# Fitting a minibinder to a charged and nonpolar surface of HPr

A surface that mixes nonpolar side chains with lysine and arginine poses a chemical problem: a binder must cover the oily parts without stripping water from charges it cannot pair. The target here, an HPr domain-containing protein from Leptotrichiaceae, presented such a surface to a helical minibinder of 68 residues. All structures and binding changes described were computed predictions, not experimental observations.

Target sequence: MVSKSLTFNGPQGMHARPAGALVKKAKEFESKIELVYNGNSFNAKAITKLLSAGIKSGAEITVTADGPDEEKALESVSEFISNIVD

Starting binder sequence: PSILETEDNIGEAIMMSLINFVNGIEAEVRKKLGKGEAEKIVKKIDEEDDEIADSIYDTFEKIRKKLQ

Folding the sequences together gives this model.
């Protein structure tokens, strides 16, 4: 398992558009991928869970990846989140 | 509001309605069944819900591309 903390800067929070794009990215990887926010873990491959998380602009989140491609998954998903502008 | 903003707002409302509908069903399942049975069914419901939500998202993205 690997993890990285970052700030989510999507200007309208984790709404349907950025959440759906993130799910598409996360599904490219075999590893279990989660976002940790306010002490709760959310499956990054489930759009409904991400939308329910209430992640707001400026939130500090931790991306976790656990699996055969965990380092690639962590790097790719973290970079993707850092570049969200929606 | 622009057509793009309207499409985004409708998409968000539909997604939140699906989530609320599914959450209500899962709550009833947990009330009526033992923990082990309930969690098996809830997991299956979550899998179906995510597939439906993915299809809805894909549809809204296709529509948005035609509006741009």
């Amino acid at each position: 398992m690997v993890s990285k903390s970052l700030t989510f800067n999507g200007p309208q929070g984790m709404h349907a558009r950025p959440a759906g794009a993130l799910v598409k990215k996360a599904k490219e990887f075999e590893s279990k991928i989660e976002l940790v926010y306010n002490g709760n873990s959310f499956n990054a491959k489930a759009i409904t869970k991400l939308l329910s998380a209430g992640i707001k602009s400026g939130a500090e989140i931790t991306v976790t990846a656990d699996g055969p491609d965990e380092e690639k998954a962590l790097e790719s998903v973290s970079e993707f989140i850092s570049n969200i502008v929606d | 509001p622009s057509i793009l903003e309207t499409e985004d707002n409708i998409g968000e409302a539909i997604m939140m309605s699906l989530i609320n509908f599914v959450n209500g069903i899962e709550a009833e399942v947990r009330k009526k069944l033992g923990k082990g049975e309930a969690e098996k069914i809830v997991k299956k419901i979550d899998e179906e819900d995510d597939e439906i939500a993915d299809s809805i998202y894909d549809t809204f993205e296709k529509i948005r591309k035609k509006l741009q």

Residues belong to the binder unless identified as the target's.

## 1. M15L + D54M

Mutant M15L + D54M had much higher predicted affinity than the starting design, and both substitutions were kept. On helix 1, L15 retained methionine's contact with target L51 but not target I47. On helix 2, position 54 traded a salt bridge to target K27 for packing against target V23, K24 and I47. Covering this largely nonpolar patch plausibly helped, although neither substitution was tested alone.

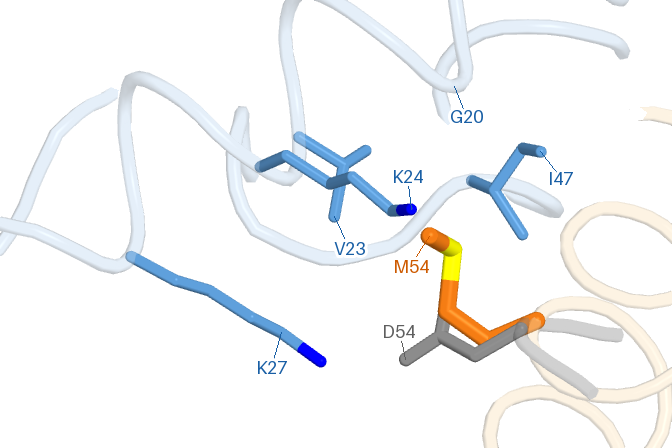
D54M beside target V23, K24, K27 and I47, with the old side chain gray, the new one orange and target residues blue. Only one of the repeated predictions is pictured each time, with dashes for its possible hydrogen bonds; only those that persist from model to model count as bonds in the text.

## 2. E12M + I19Q

For E12M + I19Q, predicted binding strength shrank sharply relative to the best design so far. On helix 1, M12 touched target H15 and L51 but lost glutamate's hydrogen bond to the backbone of target A16. Q19 gained a hydrogen bond to target T48 but gave up isoleucine's contact with target L51. Either loss could have mattered, and the pair was discarded.

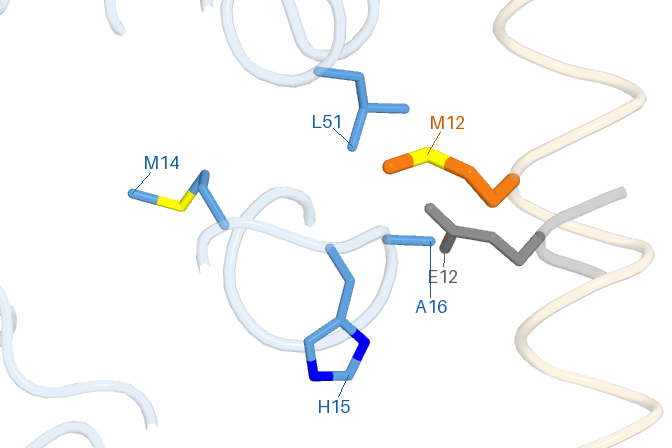
E12M beside target H15, A16 and L51.

## 3. D49A

In the computational screen, D49A was predicted to strengthen binding, and it was carried forward. Aspartate and alanine at this helix 2 position both merely grazed target T48, so the contacts did not explain the gain. Removing an unpaired charge near the interface may have lowered the cost of shedding water.

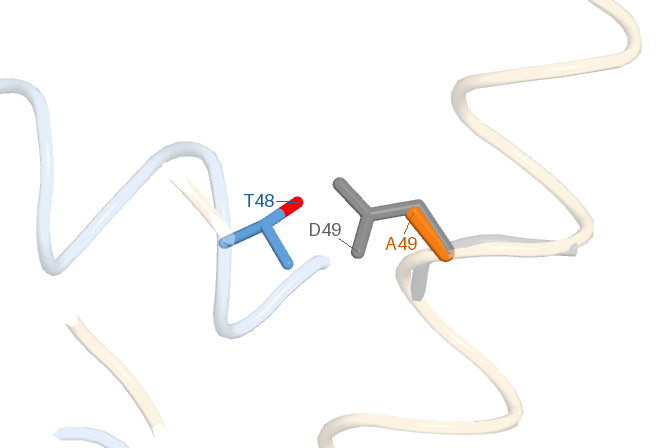
D49A beside target T48.

## 4. L15F + D46Q

Mutant L15F + D46Q had much lower predicted affinity than the best design so far and was dropped. F15 reached target A16 as well as L51, while Q46 on helix 2 lost aspartate's salt bridge to target K49. The missing charge pair, the bulkier ring or both may have been responsible.

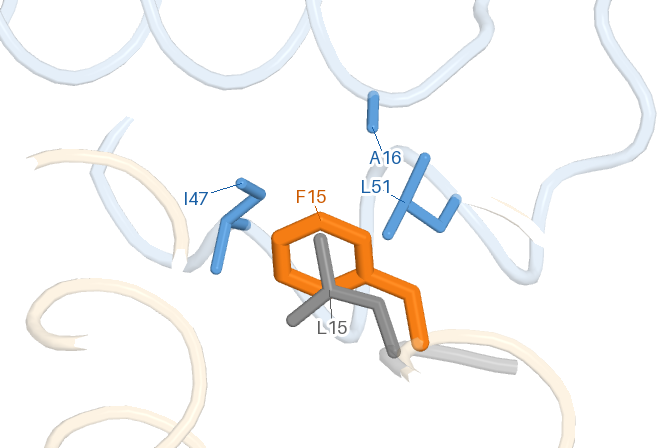
L15F beside target A16, I47 and L51.

## 5. A53L + M54D

For A53L + M54D, computed binding strength fell steeply, and neither substitution was kept. L53 on helix 2 rested against target T48, which alanine had only brushed. D54 recovered the salt bridge to target K27 but abandoned target V23, K24 and I47. As in the first mutant, nonpolar coverage seemed worth more here than a charge pair.

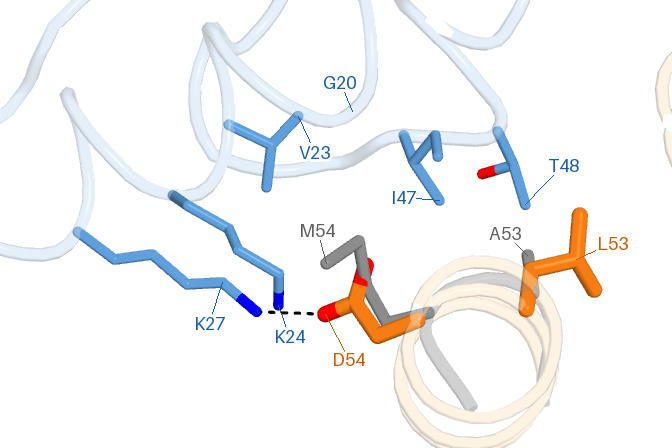
A53L + M54D beside target V23, K24, K27, I47 and T48.

## 6. E12I

E12I was predicted to weaken binding greatly and was rejected. Glutamate had lain against target H15 and A16 and accepted a hydrogen bond from the latter's backbone. Isoleucine hardly reached either, and its side chain could form no such bond. This lone substitution suggested that position 12 needed a hydrogen-bond acceptor.

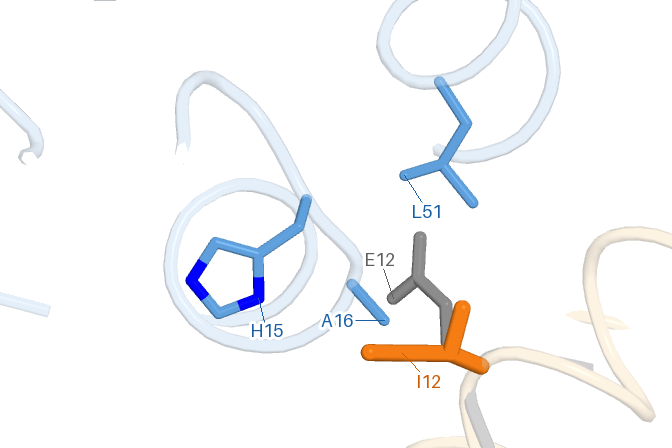
E12I beside target H15, A16 and L51.

## 7. I19K + E61D

Mutant I19K + E61D had predicted affinity similar to that of the best design so far and was not adopted. K19 preserved contact with target T48 and L51, probably through its hydrocarbon stem, and added target S52. The shorter D61 on helix 2 lost the salt bridge to target R17, while D8 formed one. Gains and losses may have cancelled.

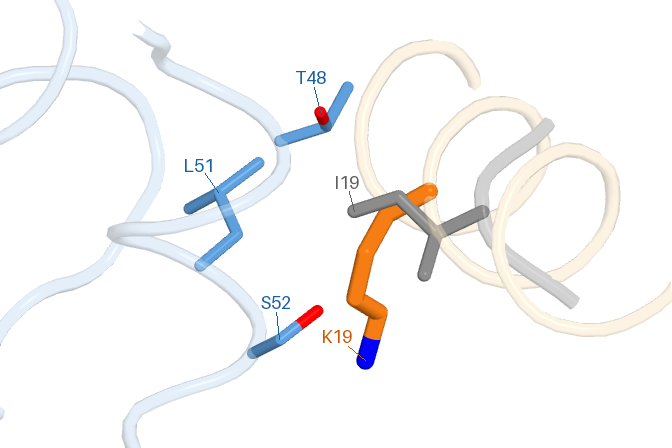
I19K beside target T48, L51 and S52.

## 8. D50L + A53W

For D50L + A53W, expected binding strength dropped sharply, and the pair was set aside. D50 on helix 2 had touched target A46 and hydrogen-bonded to the backbone of target I47 and T48. The mutant could not be placed reliably on the target, so its contacts were unknown. Leucine's inability to make those bonds and tryptophan's bulk were both possible causes.

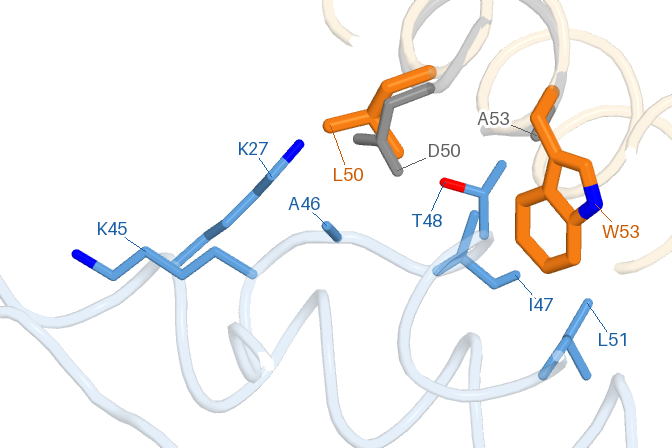
D50L + A53W laid onto the earlier design's pose, near target A46, I47 and T48.

## 9. L15W + R64Q

The screen predicted much weaker binding for L15W + R64Q, which was discarded. W15 spread across target A16, I47 and L51, where leucine had met only the last. Q64 on helix 2 removed a like charge near target R17 but lost most contact with it, and E61 switched its salt bridge from target R17 to K24. Again, a ring at position 15 made broader contact without evident benefit.

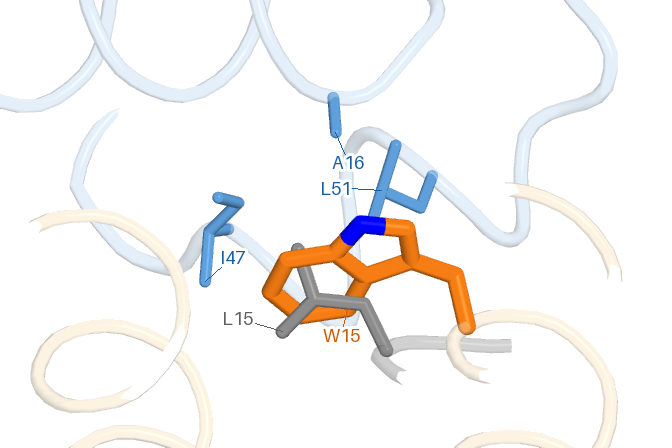
L15W beside target A16, I47 and L51.

## 10. M54V + Y57L

Mutant M54V + Y57L had far lower modelled affinity than the best design so far and was not kept. The short valine lost methionine's packing against target V23, K24 and I47. On the same helix, L57 touched target A16 and I47 but lacked tyrosine's contacts with target G20 and K24 and its hydrogen bond to the backbone of target A21. Both replacements probably had too little reach.

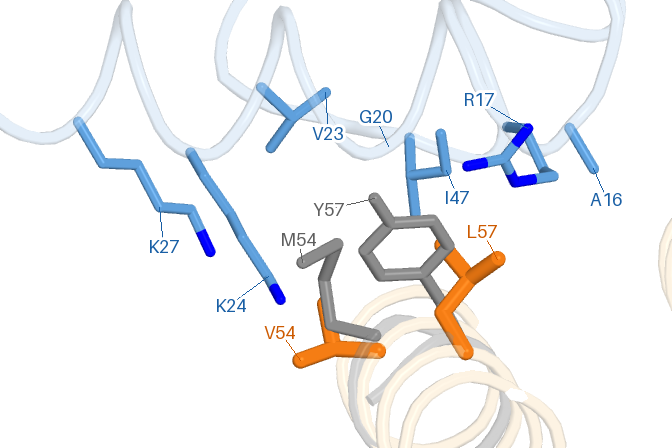
M54V + Y57L beside target A16, G20, V23, K24 and I47.

## 11. E12D + E26K

For E12D + E26K, predicted binding strength grew, making this the best design so far. D12 kept the hydrogen bond to the backbone of target A16 and added one to target H15. Position 26 on helix 1, previously without a lasting contact, now placed a positive charge near target K49. That looked unfavorable, so aspartate was the likelier contributor, though its effect was not isolated.

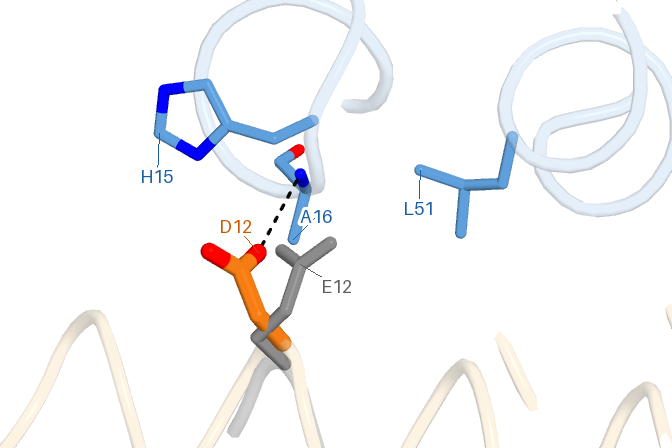
E12D beside target H15, A16 and L51.

## 12. Y57L + R64Q

Y57L + R64Q was predicted to weaken binding severely and was rejected. L57 held on to target A16 and I47 but lost target R17, G20 and K24, along with the backbone hydrogen bond to target A21. Q64 scarcely met target R17, and E61 again moved to target K24. Both substitutions had appeared in other poorly ranked pairs, so their shares remained unresolved.

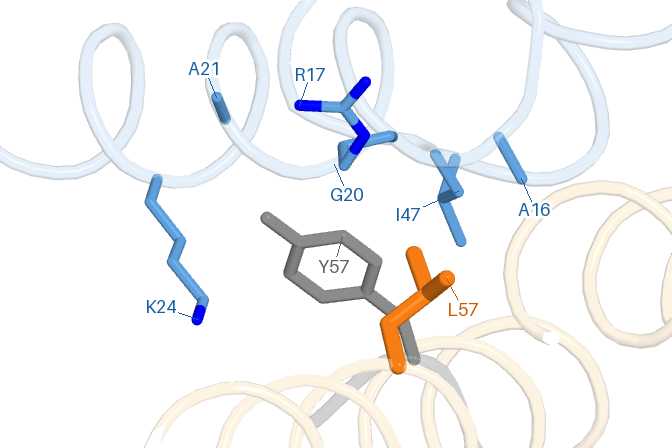
Y57L beside target A16, R17, G20, A21, K24 and I47.

## 13. L15F + D58I

Mutant L15F + D58I had much lower computed affinity than the best design so far and was dropped. F15 touched target A16 and L51, just as leucine did in that design. On helix 2, I58 lost aspartate's salt bridge to target K24 and found no stable partner. Phenylalanine was again accompanied by a broken charge pair, which obscured its own cost.

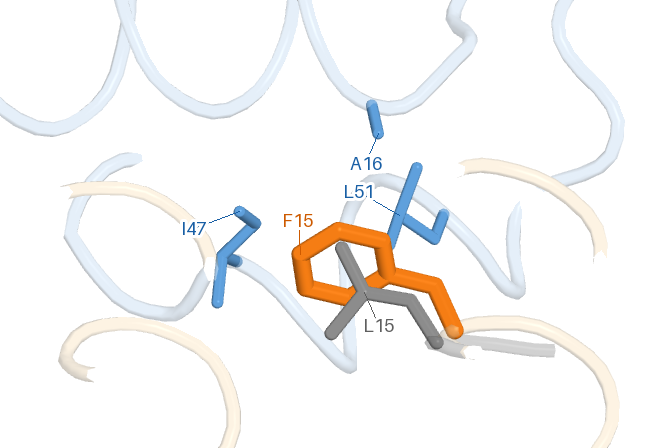
L15F beside target A16, I47 and L51.

## 14. S17M + I41A

For S17M + I41A, predicted binding strength persisted at about the same level, and neither substitution was retained. Position 17 on helix 1 and position 41 on helix 2 made no consistent contact with the target before or after, which probably explained their tolerance.

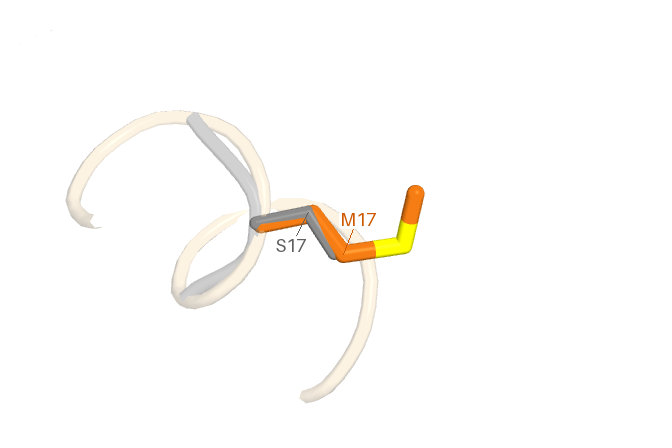
S17M, with no target residue near enough to be drawn.

## 15. D46E + Y57K

In the screen, D46E + Y57K was predicted to weaken binding, and it was set aside. E46 preserved the salt bridge to target K49. K57 still lay against target A16, G20 and I47, but lost the contact with target R17 and the backbone hydrogen bond to target A21, and brought a like charge near target K24. These contacts pointed tentatively to position 57.

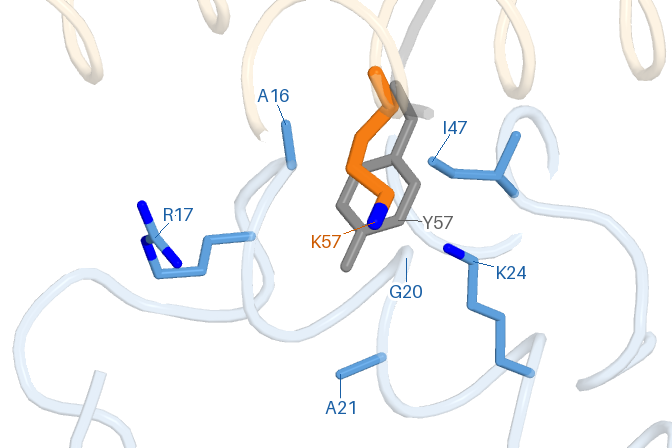
Y57K beside target A16, R17, G20, A21, K24 and I47.

## 16. E7L + Y57R

Mutant E7L + Y57R had higher predicted affinity than the best design so far and replaced it. Position 7 on helix 1 had no regular target partner with either side chain. R57 lay along target A16, R17, G20 and I47, exchanging tyrosine's hydrogen bond for bonds to the backbone of target A16 and R17. Like lysine, it sat near target K24, so hydrogen bonding rather than charge plausibly distinguished the two. A contribution from E7L could not be excluded.

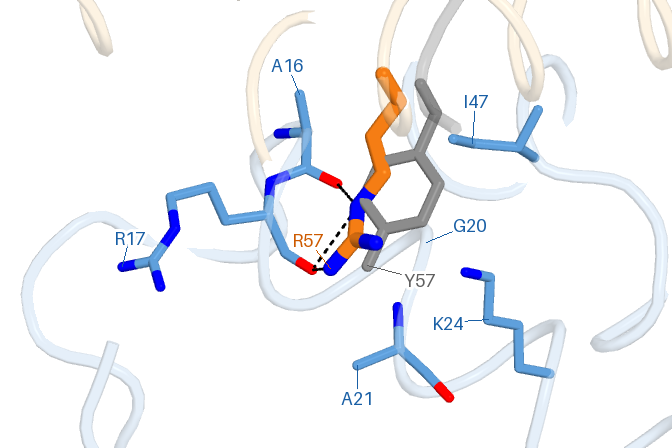
Y57R beside target A16, R17, G20, A21, K24 and I47.

## 17. D50N + R57L

For D50N + R57L, modelled binding strength shrank, and the pair was discarded. N50 stayed against target A46 but exchanged its hydrogen bonds with target T48 for one to the backbone of target I47. L57 touched only target A16 and G20, without arginine's backbone bonds. Either change could have loosened the interface.

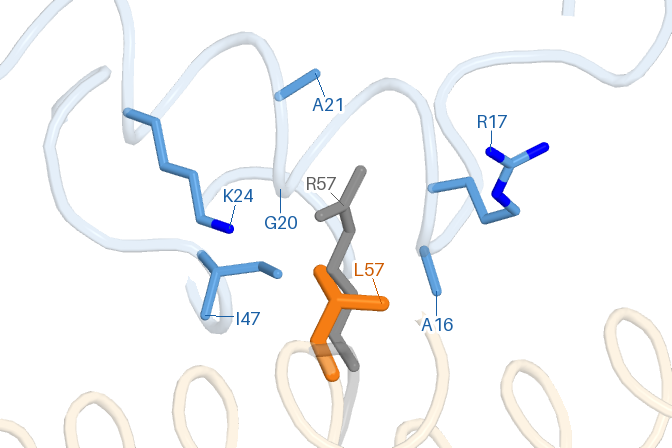
R57L beside target A16, R17, G20 and I47.

## The final design and the target's preferences

The best design overall was mutant 16, carrying E7L + E12D + M15L + E26K + D49A + D54M + Y57R. It was predicted to bind far better than the start, through a confidently modelled interface.

Final binder sequence: PSILETLDNIGDAILMSLINFVNGIKAEVRKKLGKGEAEKIVKKIDEEADEIAMSIRDTFEKIRKKLQ

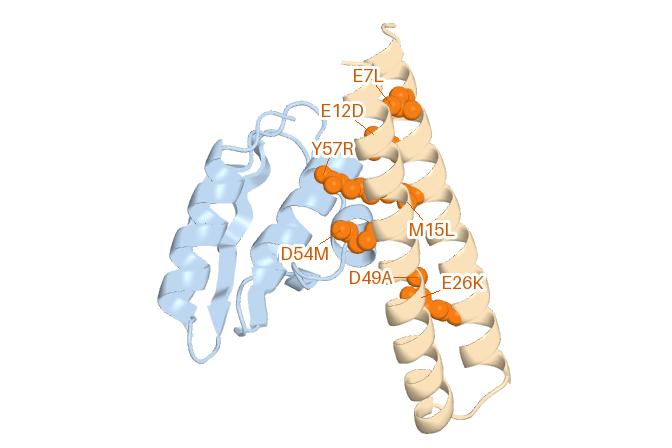
The final complex, with the target pale blue, the binder pale orange and side chains that differ from the start as orange spheres.

The predictions favored side chains that hydrogen-bonded to the target's backbone: aspartate at position 12 beside target H15 and A16, aspartate at 50 beside target T48, and arginine, or else tyrosine, at 57. Between these anchors they favored nonpolar coverage, with L15 and I19 against target L51 and the long, flexible M54 across target V23 and I47. Acids at 46, 58 and 61 complemented target K49, K24 and R17, respectively, although the last pairing appeared replaceable. Alanine was preferred to aspartate at 49.

The predictions argued against a nonpolar residue at 12. With less certainty, because the substitutions came in pairs, they also disfavored aromatic rings at 15, bulk at 53, short side chains at 54, leucine or lysine at 57, glutamine at 64, and removal of the acids at 46, 50 or 58.